A tryptophan on a strand of the target, a SnoaL-like domain-containing protein, is the most distinctive residue of the site considered here. The site also takes in a helical tyrosine and isoleucine, a polar loop, and strands bearing a phenylalanine and several charged side chains. The binder is a 124-residue nanobody. All structures and binding outcomes described here are computed, and none is measured.

The target sequence is: MKFDKTDEFAADWKSMPIDHRRIFRSLMPVFNAACAAYISDSGRQWPASLRVKPMINTNGLWEMTWSFSGPDGRATFEFVQIDGETAVRWRRIGRHGIYQNP

The starting nanobody, which is the first lead, is: QVQLVESGGGLVQPGGSLRLSCAASGFPLHLAYYGWFRQDPGKEREFVAALHPGGGSAAYADSVKGRFTISRDNAKNTLYLQMNNPKPEDTAVYYCARISYLSSDGSTVKVDYWGQGTQVTVSS

Co-folded model of the target and the binder:
């Protein structure tokens, strides 16, 4: 599955500890499989461990939440078209503070 | 390519009902924020209702709350607007839209894709 990222996500990523980056990367195989299934079938459920949901009072933004061995990590994303295929664009990653500008 | 095609517009009497449909193609409705807008000639388009992705909670303009209901059928990829008890001031062209941004007070909107519109006329 194709993906994209914002400049804000790239900056957020650089500011994260290496072990937090490693945890996020470890989630990507499960996220990518679940995301592809959900894109094709609205009845497919997301794994409970990823806590994926649409963001209320936003305009098509989604969030994923997980644990960094303590405080929760969070990322925001949206669905986009890349080369005619539905794909994910990651917007922000970090902790709760990203919700001020998701 | 995303396409949105509205239908179901027409003439309706005050106090009656009308259901608008928006057939979407090129992008699943359950992945993004979709809604209805309306426009009088010479005015800007105004927000009517929107349906959140996923579980599908709805938002409404104050002027239509309690009278209009937004819904979708994910299997048909079709968005609906049920217009109950319409009033003459509801006369407008109604547009289906994929919304990329809507401020909390509704004053700022950015739309990725618009439909072509369907005319609703409520007789006075």
């Amino acid at each position: 599955m194709k993906f994209d990222k914002t400049d804000e996500f790239a900056a957020d990523w650089k500011s994260m500890p290496i072990d937090h980056r490693r945890i996020f990367r470890s989630l990507m195989p499960v996220f990518n499989a679940a995301c592809a299934a959900y894109i094709s079938d609205s009845g497919r459920q997301w794994p409970a461990s990823l806590r994926v949901k649409p963001m209320i009072n936003t305009n098509g933004l989604w969030e994923m939440t997980w644990s960094f061995s303590g405080p929760d990590g969070r990322a925001t994303f949206e669905f986009v078209q890349i080369d005619g295929e539905t794909a994910v664009r990651w917007r922000r990653i970090g902790r709760h503070g990203i919700y001020q500008n998701p | 390519q995303v396409q949105l095609v509205e239908s179901g517009g027409g003439l309706v009497q005050p106090g009656g009902s009308l259901r608008l449909s928006c057939a979407a193609s090129g992008f699943p409705l359950h992945l993004a924020y979709y809604g209805w807008f309306r426009q009088d000639p010479g005015k800007e388009r105004e927000f009517v209702a929107a349906l959140h992705p996923g579980g599908g909670s709805a938002a409404y303009a104050d002027s239509v709350k309690g009278r209009f209901t937004i819904s979708r059928d994910n299997a048909k990829n079709t968005l609906y607007l049920q217009m109950n008890n319409p009033k003459p001031e509801d006369t407008a062209v109604y547009y289906c839209a994929r919304i990329s941004y809507l401020s909390s007070d509704g004053s700022t909107v950015k739309v990725d894709y618009w439909g072509q519109g369907t005319q609703v006329t409520v007789s006075s």

Residues are numbered sequentially along each chain, not by an antibody scheme.

The first variant, G54S, alters a CDR2 glycine that grazes the target's Tyr38, Pro54 and Trp62. Under this variant, interaction with the target is predicted to be disfavoured, and the lead is unchanged. No reliable pose emerges, so contacts cannot explain the loss, although the loop may need glycine's small size or backbone freedom.

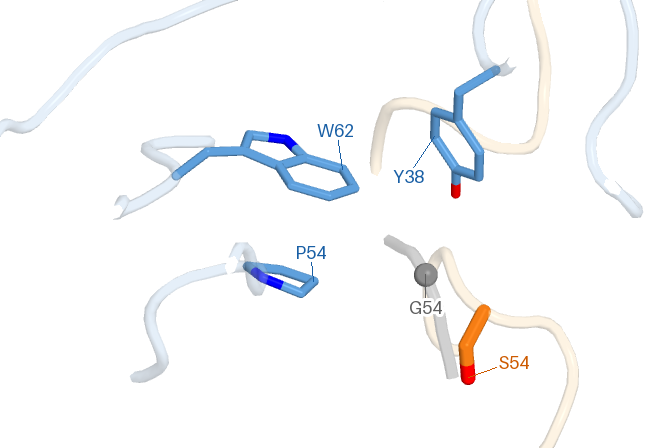
G54S beside target Tyr38, Pro54 and Trp62, with the old residue gray, the new side chain orange and target residues blue. Each close-up shows one of several predicted models, with close polar atoms joined by dashes; some don't hold up in repeat predictions, and the text doesn't count them.

P28S and L31Y come together in CDR1. Pro28 brushes target Ile39 and Thr86, while Leu31 rests against target Tyr38, Ile39 and Phe79 and hydrogen-bonds through its backbone to Trp62. Predicted affinity declines steeply from the current lead, and the pair is dropped. The variant cannot be placed with confidence. Tyrosine may be too bulky and polar for leucine's hydrophobic niche, but its effect is not isolated.

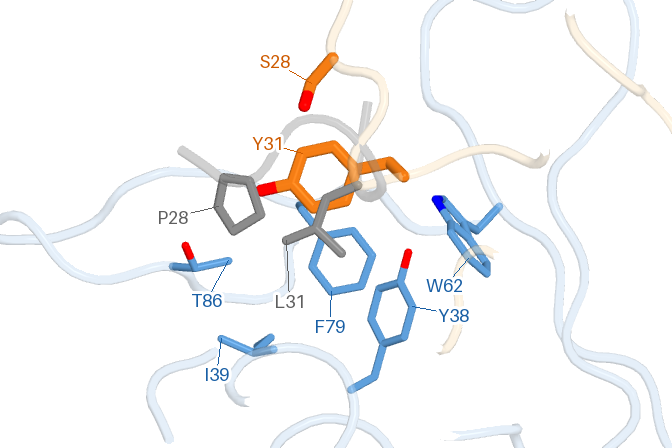
L31Y and P28S with target Tyr38, Ile39, Trp62, Phe79 and Thr86.

P53I replaces a CDR2 proline lying against target Pro54 and Trp62. Modelled binding is roughly preserved, and the lead stands. Isoleucine keeps both partners and reaches target Gly60, but binder Leu31 loses its hydrogen bond to Trp62 and binder His52 leaves target Ile56. The gain and losses plausibly cancel.

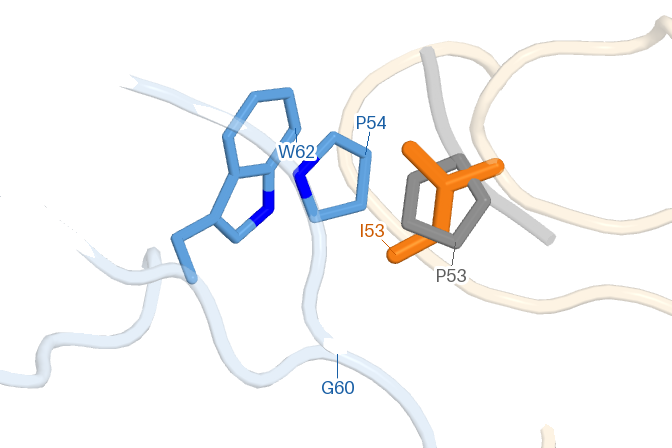
P53I with target Pro54, Gly60 and Trp62.

F27S and L102A alter a CDR1 phenylalanine that leans on target Phe79 and Gln81 and a CDR3 leucine with no lasting target contact. Interaction is expected to be disfavoured, so neither is kept. The pose is uncertain. Lost aromatic packing could contribute, as could a change in the shape of CDR3.

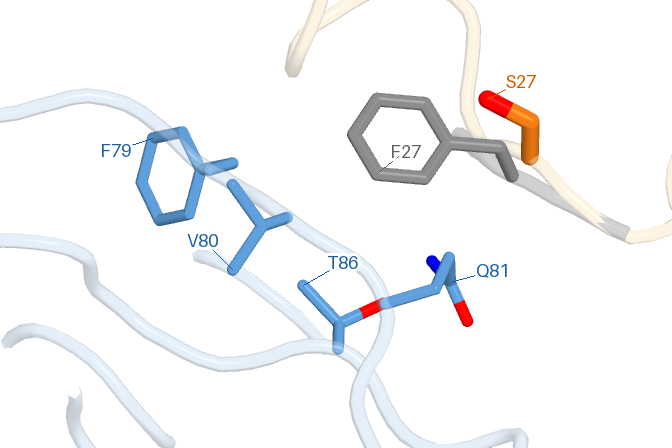
F27S with target Phe79, Val80, Gln81 and Thr86.

F27K and G54F change that same phenylalanine and the CDR2 glycine near target Tyr38, Pro54 and Trp62. Computed affinity falls far below that of the current lead, which stays. No dependable binding geometry is found. A large ring at position 54 may crowd the interface, though the lysine could also be responsible.

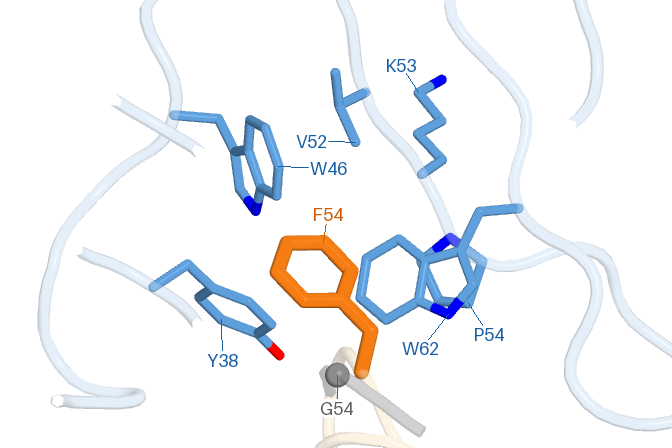
G54F with target Tyr38, Trp46, Val52, Lys53, Pro54 and Trp62.

P28W acts alone on the CDR1 proline that skims target Ile39 and Thr86. Predicted binding is diminished, and the replacement is discarded. With no trustworthy pose, one can only infer that the indole is too large here or unsettles the loop.

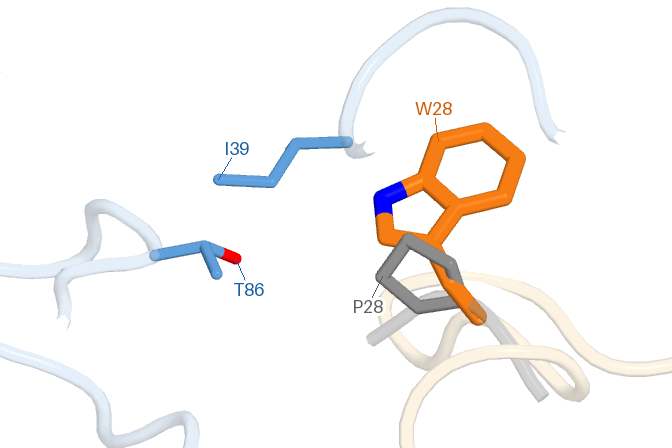
P28W with target Ile39 and Thr86.

F27S is next paired with H30I. In CDR1, Phe27 contacts target Phe79 and Gln81, while His30 lies against target Tyr38 and Ser42 and hydrogen-bonds to the Tyr38 backbone. Interaction is predicted to be strongly disfavoured, and the lead is retained. The complex is not confidently modelled. Isoleucine's side chain cannot make histidine's hydrogen bond, which may be why this pair fares worse than the earlier one containing F27S.

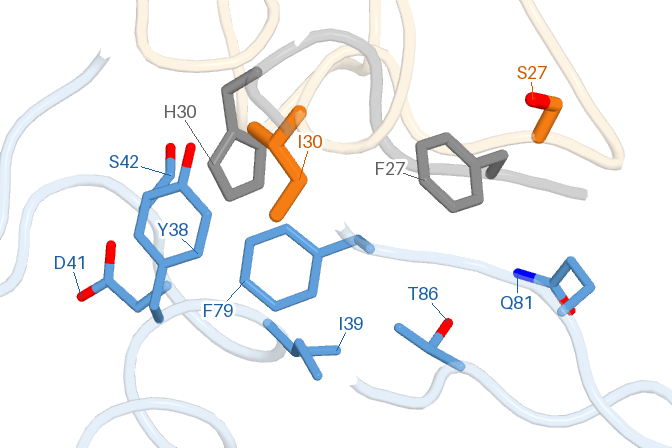
H30I and F27S with target Tyr38, Ile39, Asp41, Ser42, Phe79, Gln81 and Thr86.

F27E and P53A replace the ring against target Phe79 and Gln81 and the proline against target Pro54 and Trp62. Predicted affinity shows no real departure from the current lead, and the pair is not adopted. Glu27 only grazes target Phe79, Gln81 and Thr86, while Ala53 still meets Trp62. An aromatic residue at position 27 thus appears dispensable, at least in this pairing, which cautions against blaming the earlier losses on its removal alone.

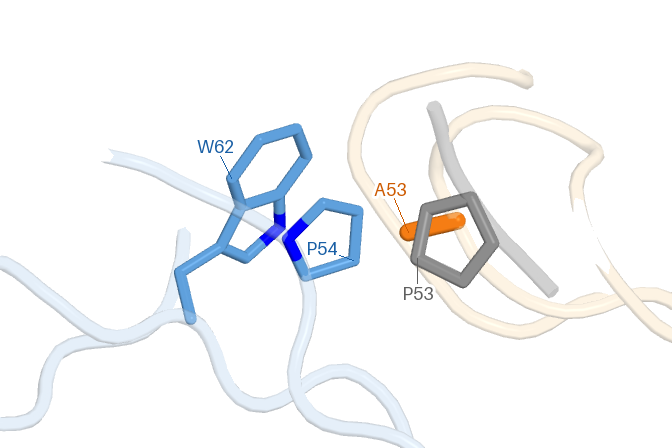
P53A with target Pro54 and Trp62.

Y33N replaces a CDR1 tyrosine resting on Thr58 in the target's polar loop. Modelled binding is enhanced, and this variant becomes the current lead. Asn33 sits against target Asn59, while binder His52 loses touch with target Ile56. A compact amide probably suits this run of small, mostly polar residues better than a bulky ring does.

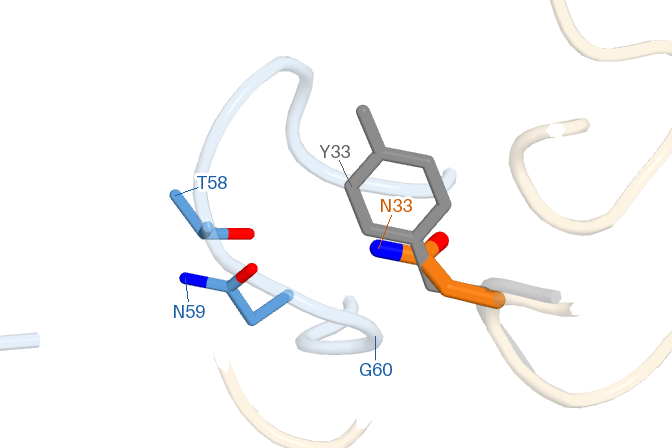
Y33N with target Thr58, Asn59 and Gly60.

S104G alters a CDR3 serine with no persistent target contact. Interaction is expected to be essentially unaffected, and the serine stays. Glycine likewise finds no partner, although binder Asn33 gains contact with target Gly60. The position seems to lie outside the interface.

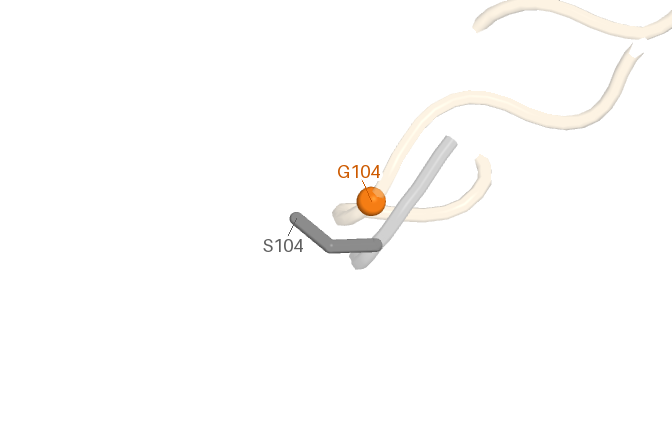
S104G, with no target residue near enough to be drawn.

L31E and S100Y change the CDR1 leucine seated among target Tyr38, Ile39 and Phe79 and a CDR3 serine that brushes target Asn59. Predicted affinity drops sharply from the current lead, and both are rejected. No pose is reliable. Burying a carboxylate among hydrophobic side chains would be costly, making L31E a likely cause, but the tyrosine cannot be excluded.

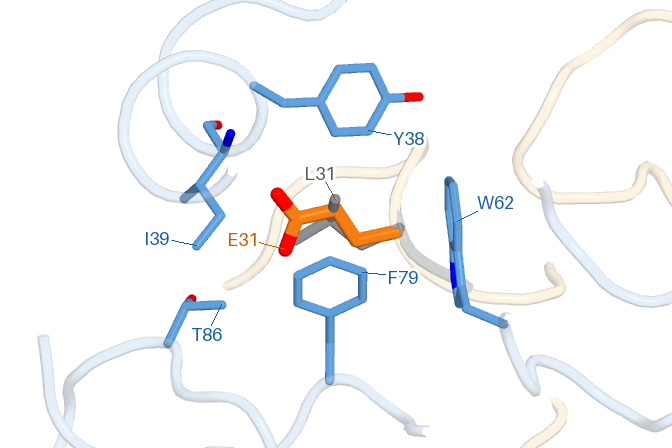
L31E, laid onto the earlier design's pose, with target Tyr38, Ile39, Trp62, Phe79 and Thr86.

G54E and Y101H replace the CDR2 glycine near target Tyr38, Pro54 and Trp62 and a CDR3 tyrosine against target Asn59. Computed binding is diminished, leaving the lead in place. Several contacts nevertheless appear: Glu54 meets target Pro54, His101 hydrogen-bonds to Asn59, binder Phe27 reaches target Thr86, and binder His52 touches Pro54 and bonds to the target's Met55 backbone. Binder Pro53, however, leaves Trp62. That loss, or strain from replacing glycine, may outweigh the additions.

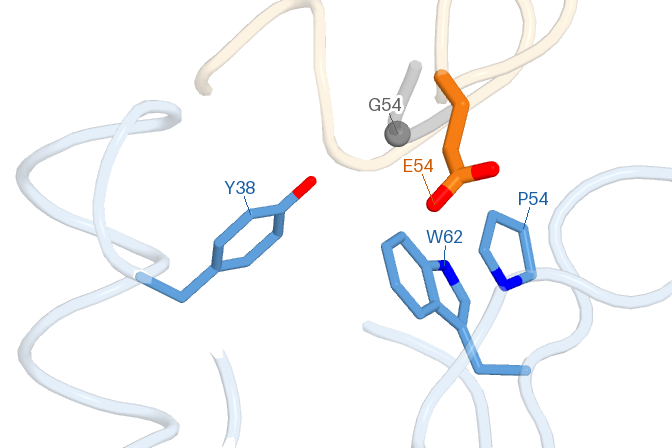
G54E with target Tyr38, Pro54 and Trp62.

S100R and Y101Q alter neighbours in CDR3, the serine just reaching target Asn59 and the tyrosine lying against it. Under this variant, interaction is predicted to be favoured, and both replacements join Y33N in the lead. Arg100 forms a salt bridge with target Glu78, despite the like charge of target Arg89 nearby, while Gln101 only skims Asn59. The ion pair is a plausible source of the gain, although neither replacement is tested alone.

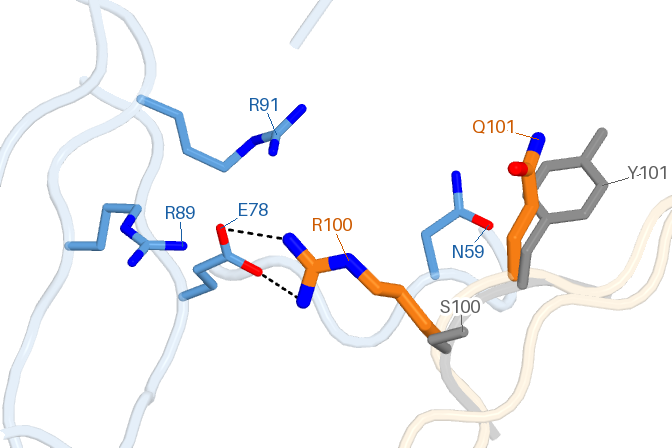
S100R and Y101Q with target Asn59, Glu78, Arg89 and Arg91.

P28K and R98D change the CDR1 proline near target Ile39 and Thr86 and a CDR3 arginine that hydrogen-bonds to the backbone of target Phe79. Predicted affinity improves over the current lead, and both are carried forward. Lys28 lightly touches target Ile39 and Ser40, Asp98 has no stable target partner, and binder Arg100 takes over the bond to Phe79. Removing a nearby positive charge may let Arg100 settle, but the two contributions cannot be separated.

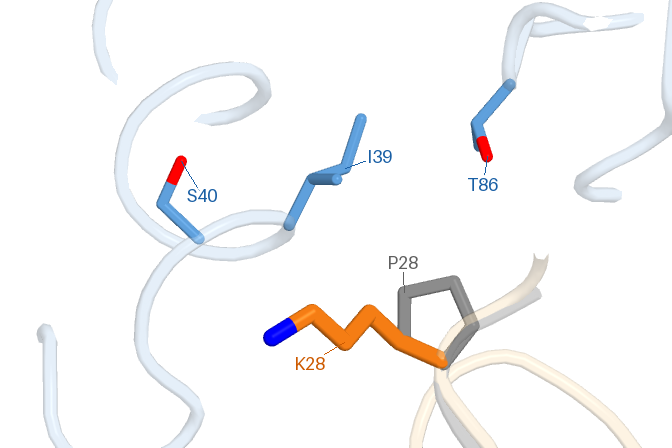
P28K with target Ile39, Ser40 and Thr86.

I99Q replaces a CDR3 isoleucine in marginal contact with target Asn59. Modelled binding is enhanced, and the variant takes the lead. Gln99 lies against Asn59; binder Asn33 picks up contact with target Asn59 and Gly60, and binder His52 returns to target Ile56, while binder Pro53 loses a contact with Gly60. As at position 33, an amide seems to match the polar loop better than a more hydrophobic side chain.

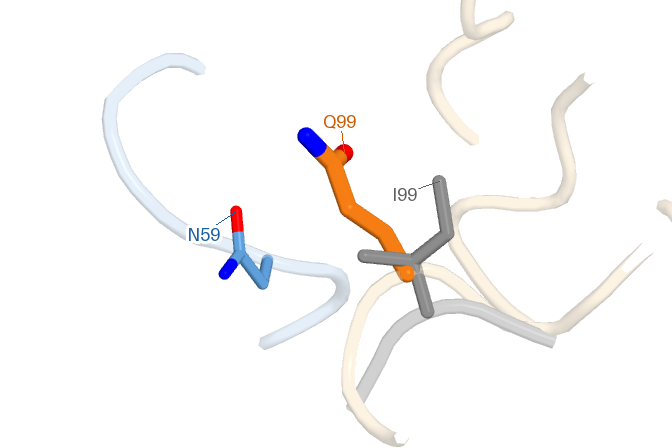
I99Q with target Asn59.

G54L revisits the CDR2 glycine bordering target Tyr38, Pro54 and Trp62. Interaction is predicted to be disfavoured, and the glycine is kept. Leu54 and binder His52 both contact target Pro54, and binder His30 gains a backbone hydrogen bond to Tyr38, so the contacts do not explain the decline. Since small, large and charged substitutes all accompany losses, the loop may rely on a conformation that glycine adopts most easily.

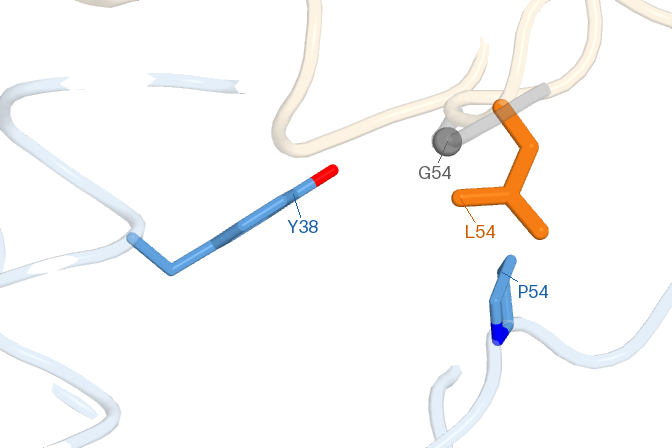
G54L with target Tyr38 and Pro54.

The best design overall carries P28K, Y33N, R98D, I99Q, S100R and Y101Q. It is predicted to bind far better than the starting nanobody, with a confidently modelled interface.

Its sequence is: QVQLVESGGGLVQPGGSLRLSCAASGFKLHLANYGWFRQDPGKEREFVAALHPGGGSAAYADSVKGRFTISRDNAKNTLYLQMNNPKPEDTAVYYCADQRQLSSDGSTVKVDYWGQGTQVTVSS

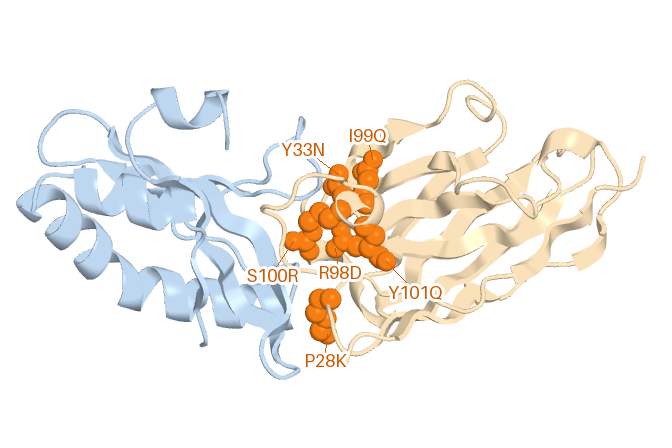
The final complex, with the target pale blue, the binder pale orange and side chains that differ from the start as orange spheres.

The predictions favour a binder whose CDR1 spans the target's helix and strands. A medium-sized hydrophobic residue, Leu31, sits among target Tyr38, Ile39 and Phe79 with its backbone bonded to Trp62, and His30 supplies a hydrogen bond to the Tyr38 backbone. In CDR2, they favour a nonpolar residue at position 53 against Trp62, followed by glycine. Amides at binder positions 33 and 99 suit the target loop from Thr58 to Gly60, and arginine at 100, in the company of Asp98, engages target Glu78 and the Phe79 backbone. Further hydrogen bonds join binder Gly26, Asn74 and Ser107 to target Gln81, Ser42 and Arg89 respectively, though their importance is untested.

The predictions argue against a side chain at binder position 54 and tryptophan at 28. Less certainly, because the evidence comes from paired replacements, they also argue against tyrosine or glutamate at 31, isoleucine at 30, and serine or lysine at 27. Matching the polarity of each patch appears to matter more than simply adding contacts.